The target is a bacterial DUF3224 domain-containing protein.

Target sequence: MSKTISGSFEVKLQPLESSAQDPLMGRMSIDKSFTGPLEGSSKGEMLTARTAVDSTAGYVAIEKFSGILEGKKGGFVLQHFGIMSGGNNRLILEVLPDSGTDELMGISGKMEIKRDRGHHYDFHYDLI

Starting minibinder: NELSEEKKEELKELMKEVMEEMKENAKEIMKKAKEKGESAKEIIRKIIQMIFAYAILVKLQYKP

A model of the two together, with the target as the first chain:
Amino acid sequence: MSKTISGSFEVKLQPLESSAQDPLMGRMSIDKSFTGPLEGSSKGEMLTARTAVDSTAGYVAIEKFSGILEGKKGGFVLQHFGIMSGGNNRLILEVLPDSGTDELMGISGKMEIKRDRGHHYDFHYDLI
Amino acid sequence: NELSEEKKEELKELMKEVMEEMKENAKEIMKKAKEKGESAKEIIRKIIQMIFAYAILVKLQYKP
């Protein structure tokens, strides 16, 4: 039974040491705090890249959530993929299959994030 | 006109939010750099990295 829930989050990004040694590339830590039907925190990392074209950039990330989803306790992993390039913007956040723990074992889903007076999520998920 | 002024206000609020987030993040970067004895050049590089990361997120998350 698939469900869709919405809520808010706060995010902090902090630079980490990167082996690339390239000013157009970056590595960041992610710390998130979720509020709403998804309540808890996540930790992860983000890799970024820019080009000589100011409107072109991309990132990938992996973060691990821990907390409560609609009353169920556990965790899961989200993977991020984002590209912006001349109107071909793509942003994908998906639950890594088999990453669910405790009451969230068997979770699958995808998340949309948007910015409208803060950070907001729409989380579309299934539990077996 | 009202549409132009309304859009201006939306963009002002967005930029204020982004600036506040980056400001808080930059304070943390500077605090950690002080603890590690990092140079001003290293601090500036880290702040620039953070600014670009937030710019990517804003562009991918904002719906006009």

All structures and outcomes here are computational predictions about the binding interface, not measurements.

Problem: With the starting design as the parent sequence, is L14H/F52Q/I56Y predicted to leave binding intact?

Solution: No, it greatly impairs predicted binding. In the parent, binder L14 rests on target R115, F52 on target R50, and I56 on target T48, A57 and Y59. The variant cannot be placed reliably on the target, so its contacts cannot show which mutation does the harm.

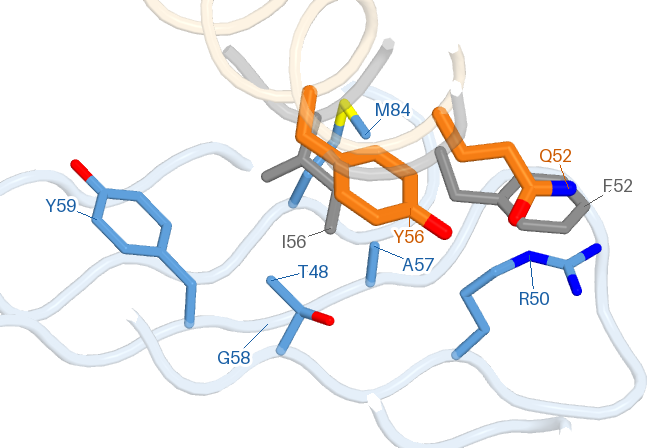
I56Y and F52Q near target T48, R50, A57 and Y59, with old side chains gray, new ones orange and target residues blue. These views use one predicted model apiece and draw its polar contacts as dashes; the text follows the consensus of the predictions, so the two can differ.

Problem: If E28N went into the binder, would the modelled complex be more or less stable?

Solution: About equally stable in the model. Binder E28 lies against target Q14, which the shorter, neutral asparagine only grazes. That contact seems dispensable, and the parent stays.

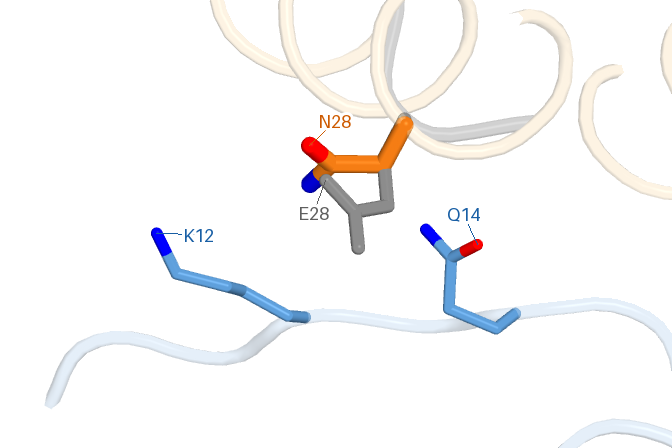
E28N beside target K12 and Q14.

Problem: Relative to the parent sequence, is V18L/E28N/L57I predicted to bind more tightly or more loosely?

Solution: More loosely, by prediction. Binder L18 gains packing on target R115. However, L57 sat against target L13, M46 and Y59, and isoleucine, which branches nearer the backbone, makes only glancing contacts. Since E28N alone is neutral, L57I is the likeliest cause, though it is not isolated.

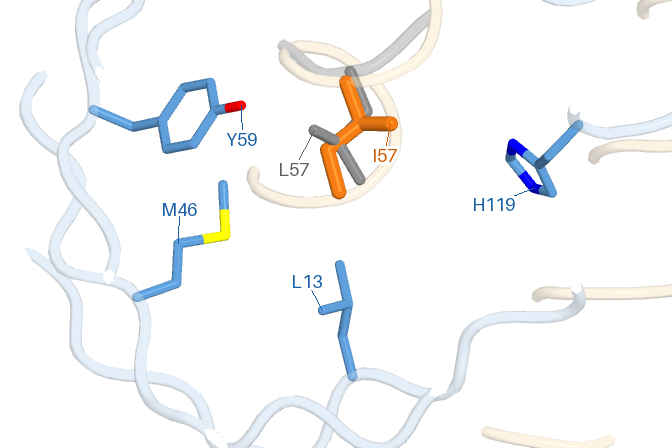
L57I among target L13, M46, Y59 and H119.

Problem: Could you check whether I56Y alone is expected to give a better binder than the parent sequence?

Solution: No, a poorer one is expected. Tyrosine keeps target A57 and Y59 and trades T48 for M84, but the binder shifts, and its first helix loses contacts with target R115, R117 and G118. The ring is probably too bulky for the original fit.

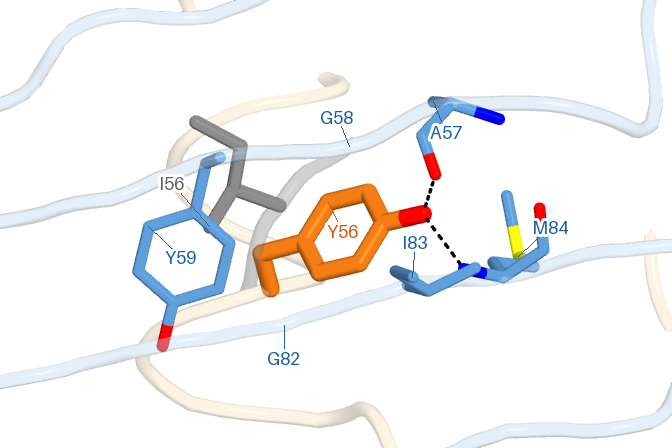
I56Y near target A57, Y59 and M84, with the old binder laid onto the new pose.

Problem: Does predicted binding survive E21M/F52N?

Solution: No, predicted binding suffers badly. Binder E21 forms a salt bridge with target R115 and a hydrogen bond with target H119; methionine keeps only the packing on H119. Binder N52 still meets target R50, so suspicion falls mainly on the lost carboxylate.

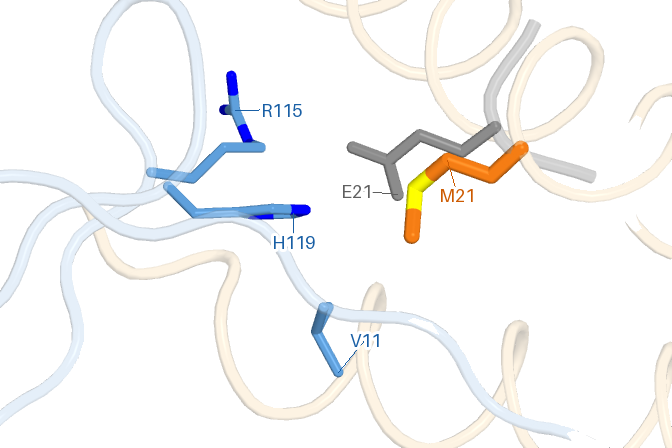
E21M with target V11, R115 and H119.

Problem: Would F52W make the computed complex more or less stable?

Solution: Computed stability is about equal, so the binder keeps F52. Both rings lie against target R50, and the larger indole finds no additional partner.

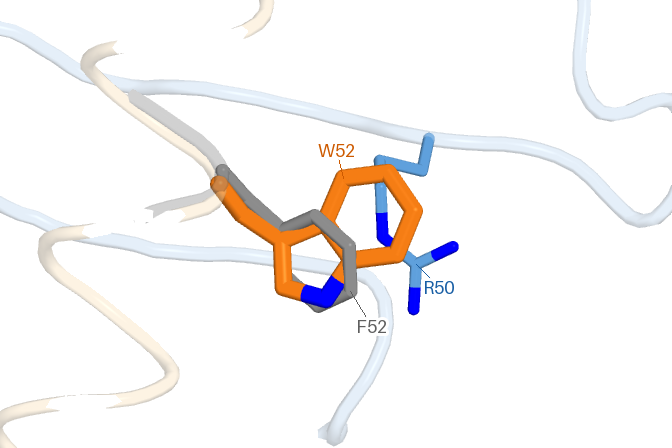
F52W beside target R50.

Problem: Is the E21I variant a tighter or looser predicted binder than the parent sequence?

Solution: A looser predicted binder. Isoleucine just brushes target V11 and gives up the bonds to target R115 and H119, while binder E17 also loses its salt bridge to R115. Those polar bonds appear to outweigh any repulsion between binder E21 and nearby target E10.

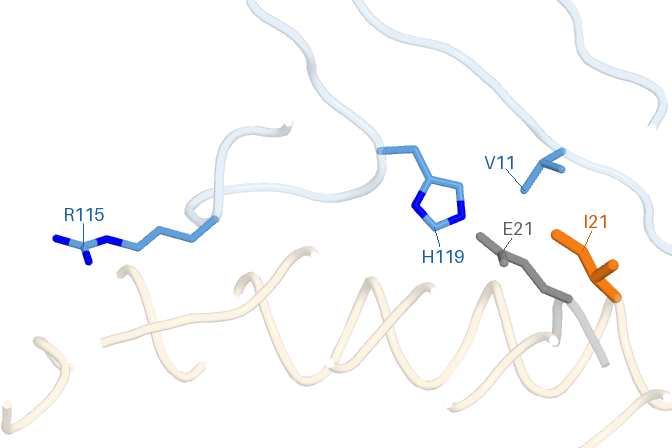
E21I with target V11, R115 and H119.

Problem: Is the N25D version predicted to be a better binder than the parent sequence?

Solution: Yes, it is predicted to be better, and it becomes the parent. Aspartate keeps the hydrogen bond to the backbone of target L13, and its own backbone still bonds to target Q14. It loses the side-chain bond to Q14 but settles against target K12 and L13, and this closer fit may explain the gain.

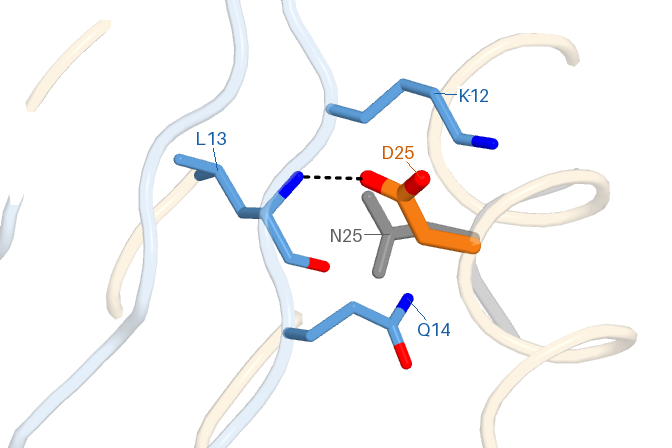
N25D beside target K12, L13 and Q14.

Problem: Does E21R/A53L leave modelled binding intact?

Solution: No, modelled binding is severely impaired. No trustworthy arrangement emerges, so only the old contacts offer clues. Arginine would put a positive charge where binder E21 pairs with target R115, and leucine may crowd target M28 and M46, against which the binder's small A53 fits.

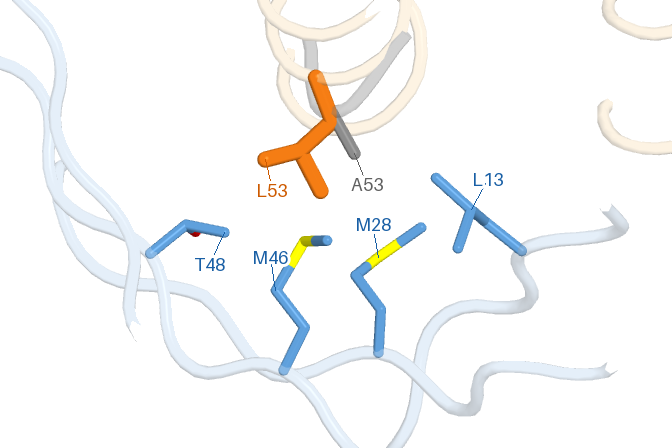
A53L among target L13, M28, M46 and T48.

Problem: With F52N alone added to the parent, would the predicted complex gain or lose stability?

Solution: Neither; predicted stability is about the same, and the parent stays. Asparagine contacts target R50 as phenylalanine does, so a ring seems unnecessary. This also points to E21M as the trouble in E21M/F52N.

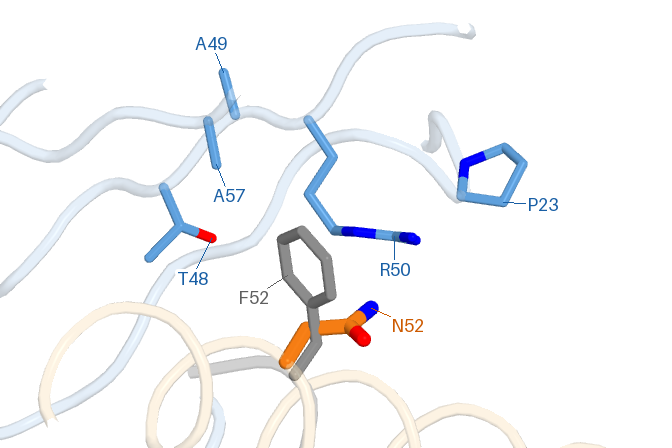
F52N near target T48, A49, R50 and A57.

Problem: Compared with the parent sequence, is E28V/Q61T expected to bind more tightly or more loosely?

Solution: Tighter binding is expected, and both mutations are carried forward. Binder V28 keeps the contact with target Q14. Binder T61, shorter than glutamine, still lies on target I113 and K114 and keeps the backbone-to-backbone hydrogen bond with R115, though no longer packing on it. These similar contacts do not explain the gain, and neither mutation can be credited alone.

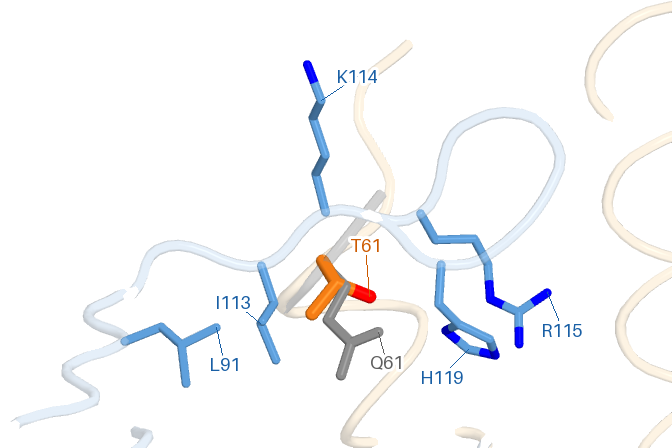
Q61T with target I113, K114 and R115.

Problem: Could you tell me whether D25R improves on the parent's predicted binding?

Solution: No, the predictions are on par, and binder D25 stays. Arginine lies along target K12 and Q14 and hydrogen-bonds to Q14, despite sharing the lysine's charge. Since reversing the charge is tolerated, attraction to K12 is unlikely to be the whole reason N25D helps.

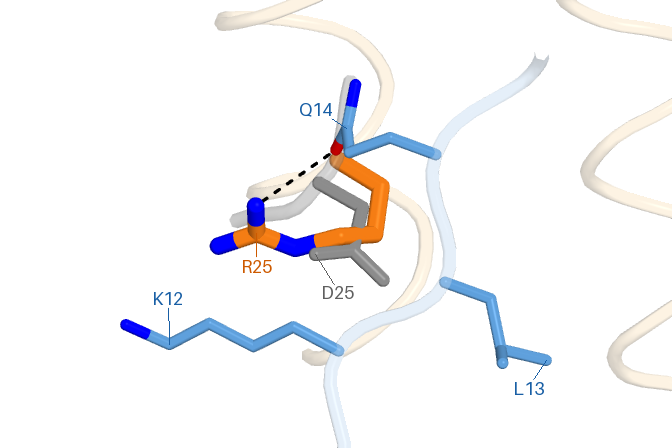
D25R beside target K12, L13 and Q14.

Problem: Is L14V/Y54H/I56L predicted to preserve binding?

Solution: Yes, and it improves predicted binding, giving a new parent. Binder position 14 moves from target R115 to D116, and H54 keeps tyrosine's contact with target L13. Binder L56 leaves target T48, keeps A57 and adds G58, Y59 and M84, while binder E17 gains a salt bridge to target R117. Leucine plausibly suits its largely nonpolar patch, but the three contributions cannot be separated.

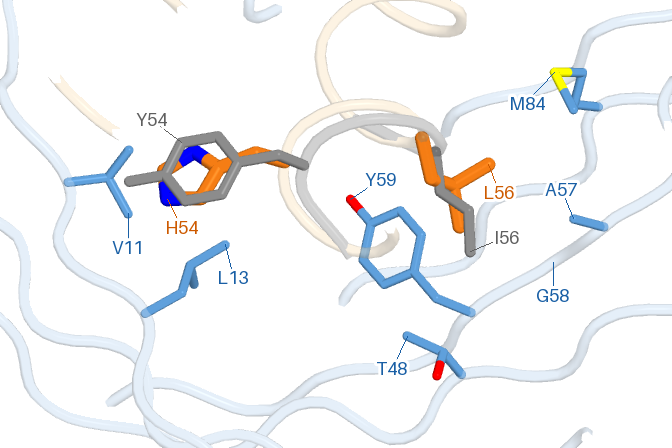
I56L and Y54H with target L13, A57, G58, Y59 and M84.

Problem: If K46F/F52E/A53W went into the binder, would the modelled complex be more or less stable?

Solution: Much less stable in the model. Binder F46 still touches target P15, and E52 forms a salt bridge with target R50 but leaves T48 and A57. Binder W53 spreads beyond target M28 and M46 to T48, A57, G58 and Y59, while the first helix loses contacts with target D116 and R117. Tryptophan may act as a wedge despite touching more residues.

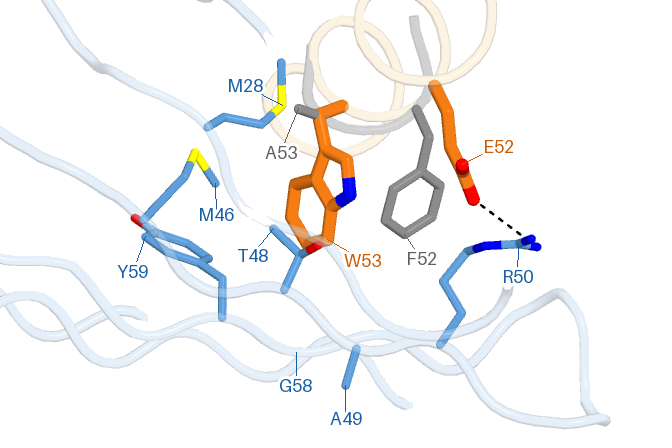
A53W and F52E near target M28, M46, R50 and Y59.

Problem: Is F52E/L56S a tighter or looser predicted binder than the parent sequence?

Solution: Looser, the prediction says. Binder E52 retains only target R50, and the small, polar S56 retains only target M84. Because position 52 tolerates other replacements, serine's lost packing on target A57, G58 and Y59 is the more probable cause.

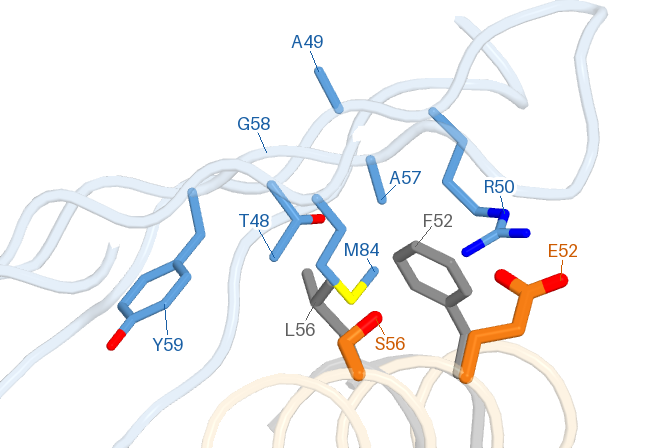
L56S and F52E with target R50, A57, Y59 and M84.

Problem: Would you expect M30I/F52R/K59R to bind better than the parent sequence?

Solution: No, computed binding is on par, and the parent is kept. Binder position 30 has no consistent target contact either way, and R59 rests on target M84 as lysine does. Binder R52 lies against target R50 despite their like charges, again suggesting a permissive position.

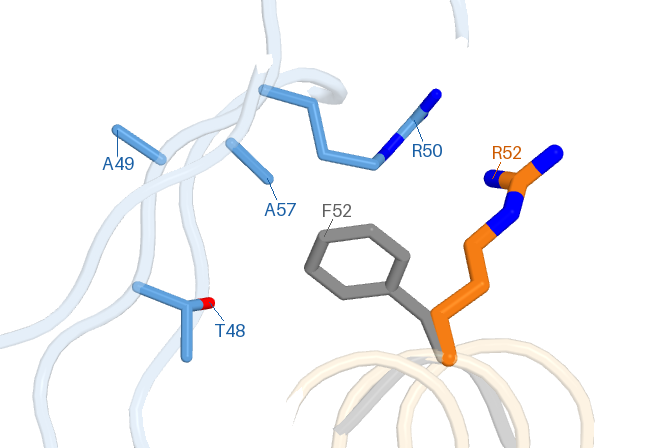
F52R near target T48, R50 and A57.

Problem: Does E21Y/T61E/K63Y leave computed binding intact?

Solution: No, computed binding falls sharply. Binder Y21 touches target H119 but loses the hydrogen bond to it and the salt bridge to R115. The binder shifts, with E61 moving to target N89 and Y63 to target G86 and G87, and both lose their backbone bonds to R115. Releasing that arginine at several points probably explains the drop.

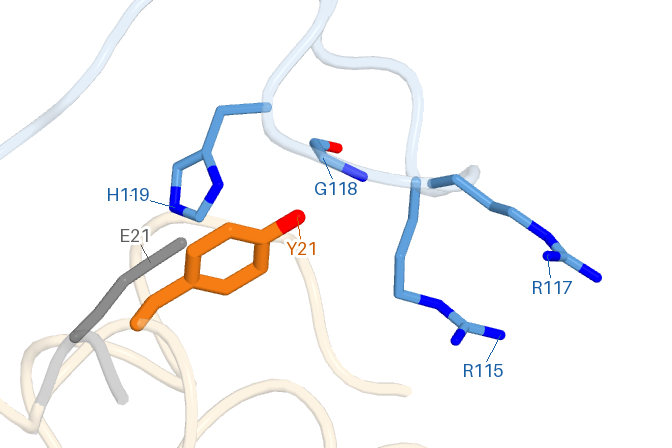
E21Y with target R115, R117, G118 and H119.

Problem: Would E13K/E21Y/K46R make the predicted complex more or less stable?

Solution: Far less stable, by prediction. Binder K13 loses glutamate's contact with target R117, and Y21 again forfeits the bonds to target R115 and H119. Binder R46 keeps target P15 and adds a salt bridge to target E17, apparently too little to offset removing acids near the target's arginines.

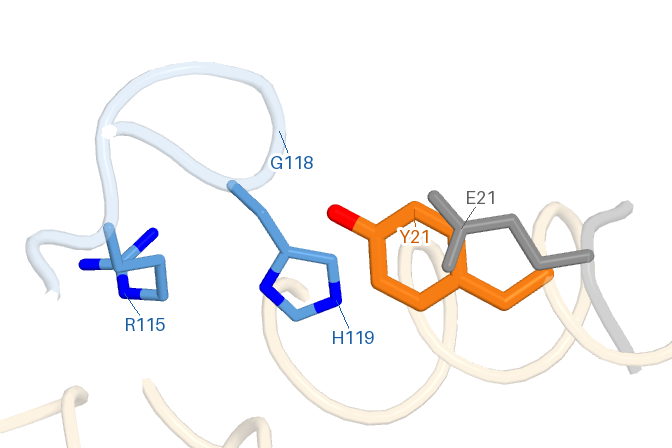
E21Y beside target R115, G118 and H119.

The best design carries L14V/N25D/E28V/Y54H/I56L/Q61T and is predicted to bind far better than the start.

Final sequence: NELSEEKKEELKEVMKEVMEEMKEDAKVIMKKAKEKGESAKEIIRKIIQMIFAHALLVKLTYKP

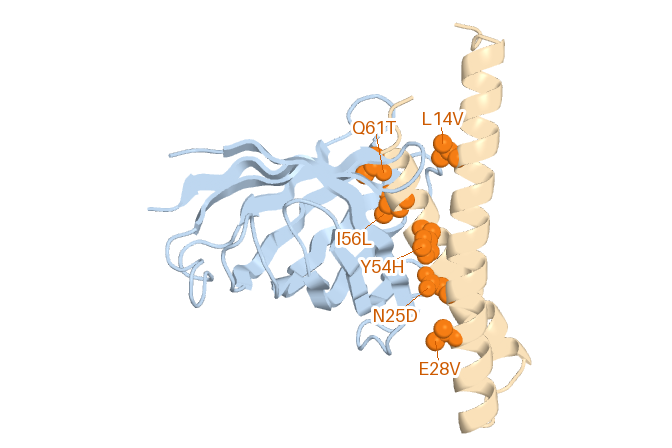
The final complex, with the target pale blue, the binder pale orange and side chains that differ from the start as orange spheres.

The predictions favor an acidic first helix, with binder E21 bonding to target R115 and H119, and binder E17 pairing with target R115 and R117. Aspartate is preferred to asparagine at binder position 25, and the best design holds target R115 through backbone hydrogen bonds from binder T61 and K63.

On the second helix, they favor a small A53 and leucines at 56 and 57, which join binder L60 in covering target M28, M46, Y59 and M84. Binder positions 28 and 52 accept varied side chains. The predictions argue against replacing binder E21 or putting tyrosine at 56. Less certainly, since these mutations come only in combinations, they also disfavor bulk at 53, serine at 56 and isoleucine at 57.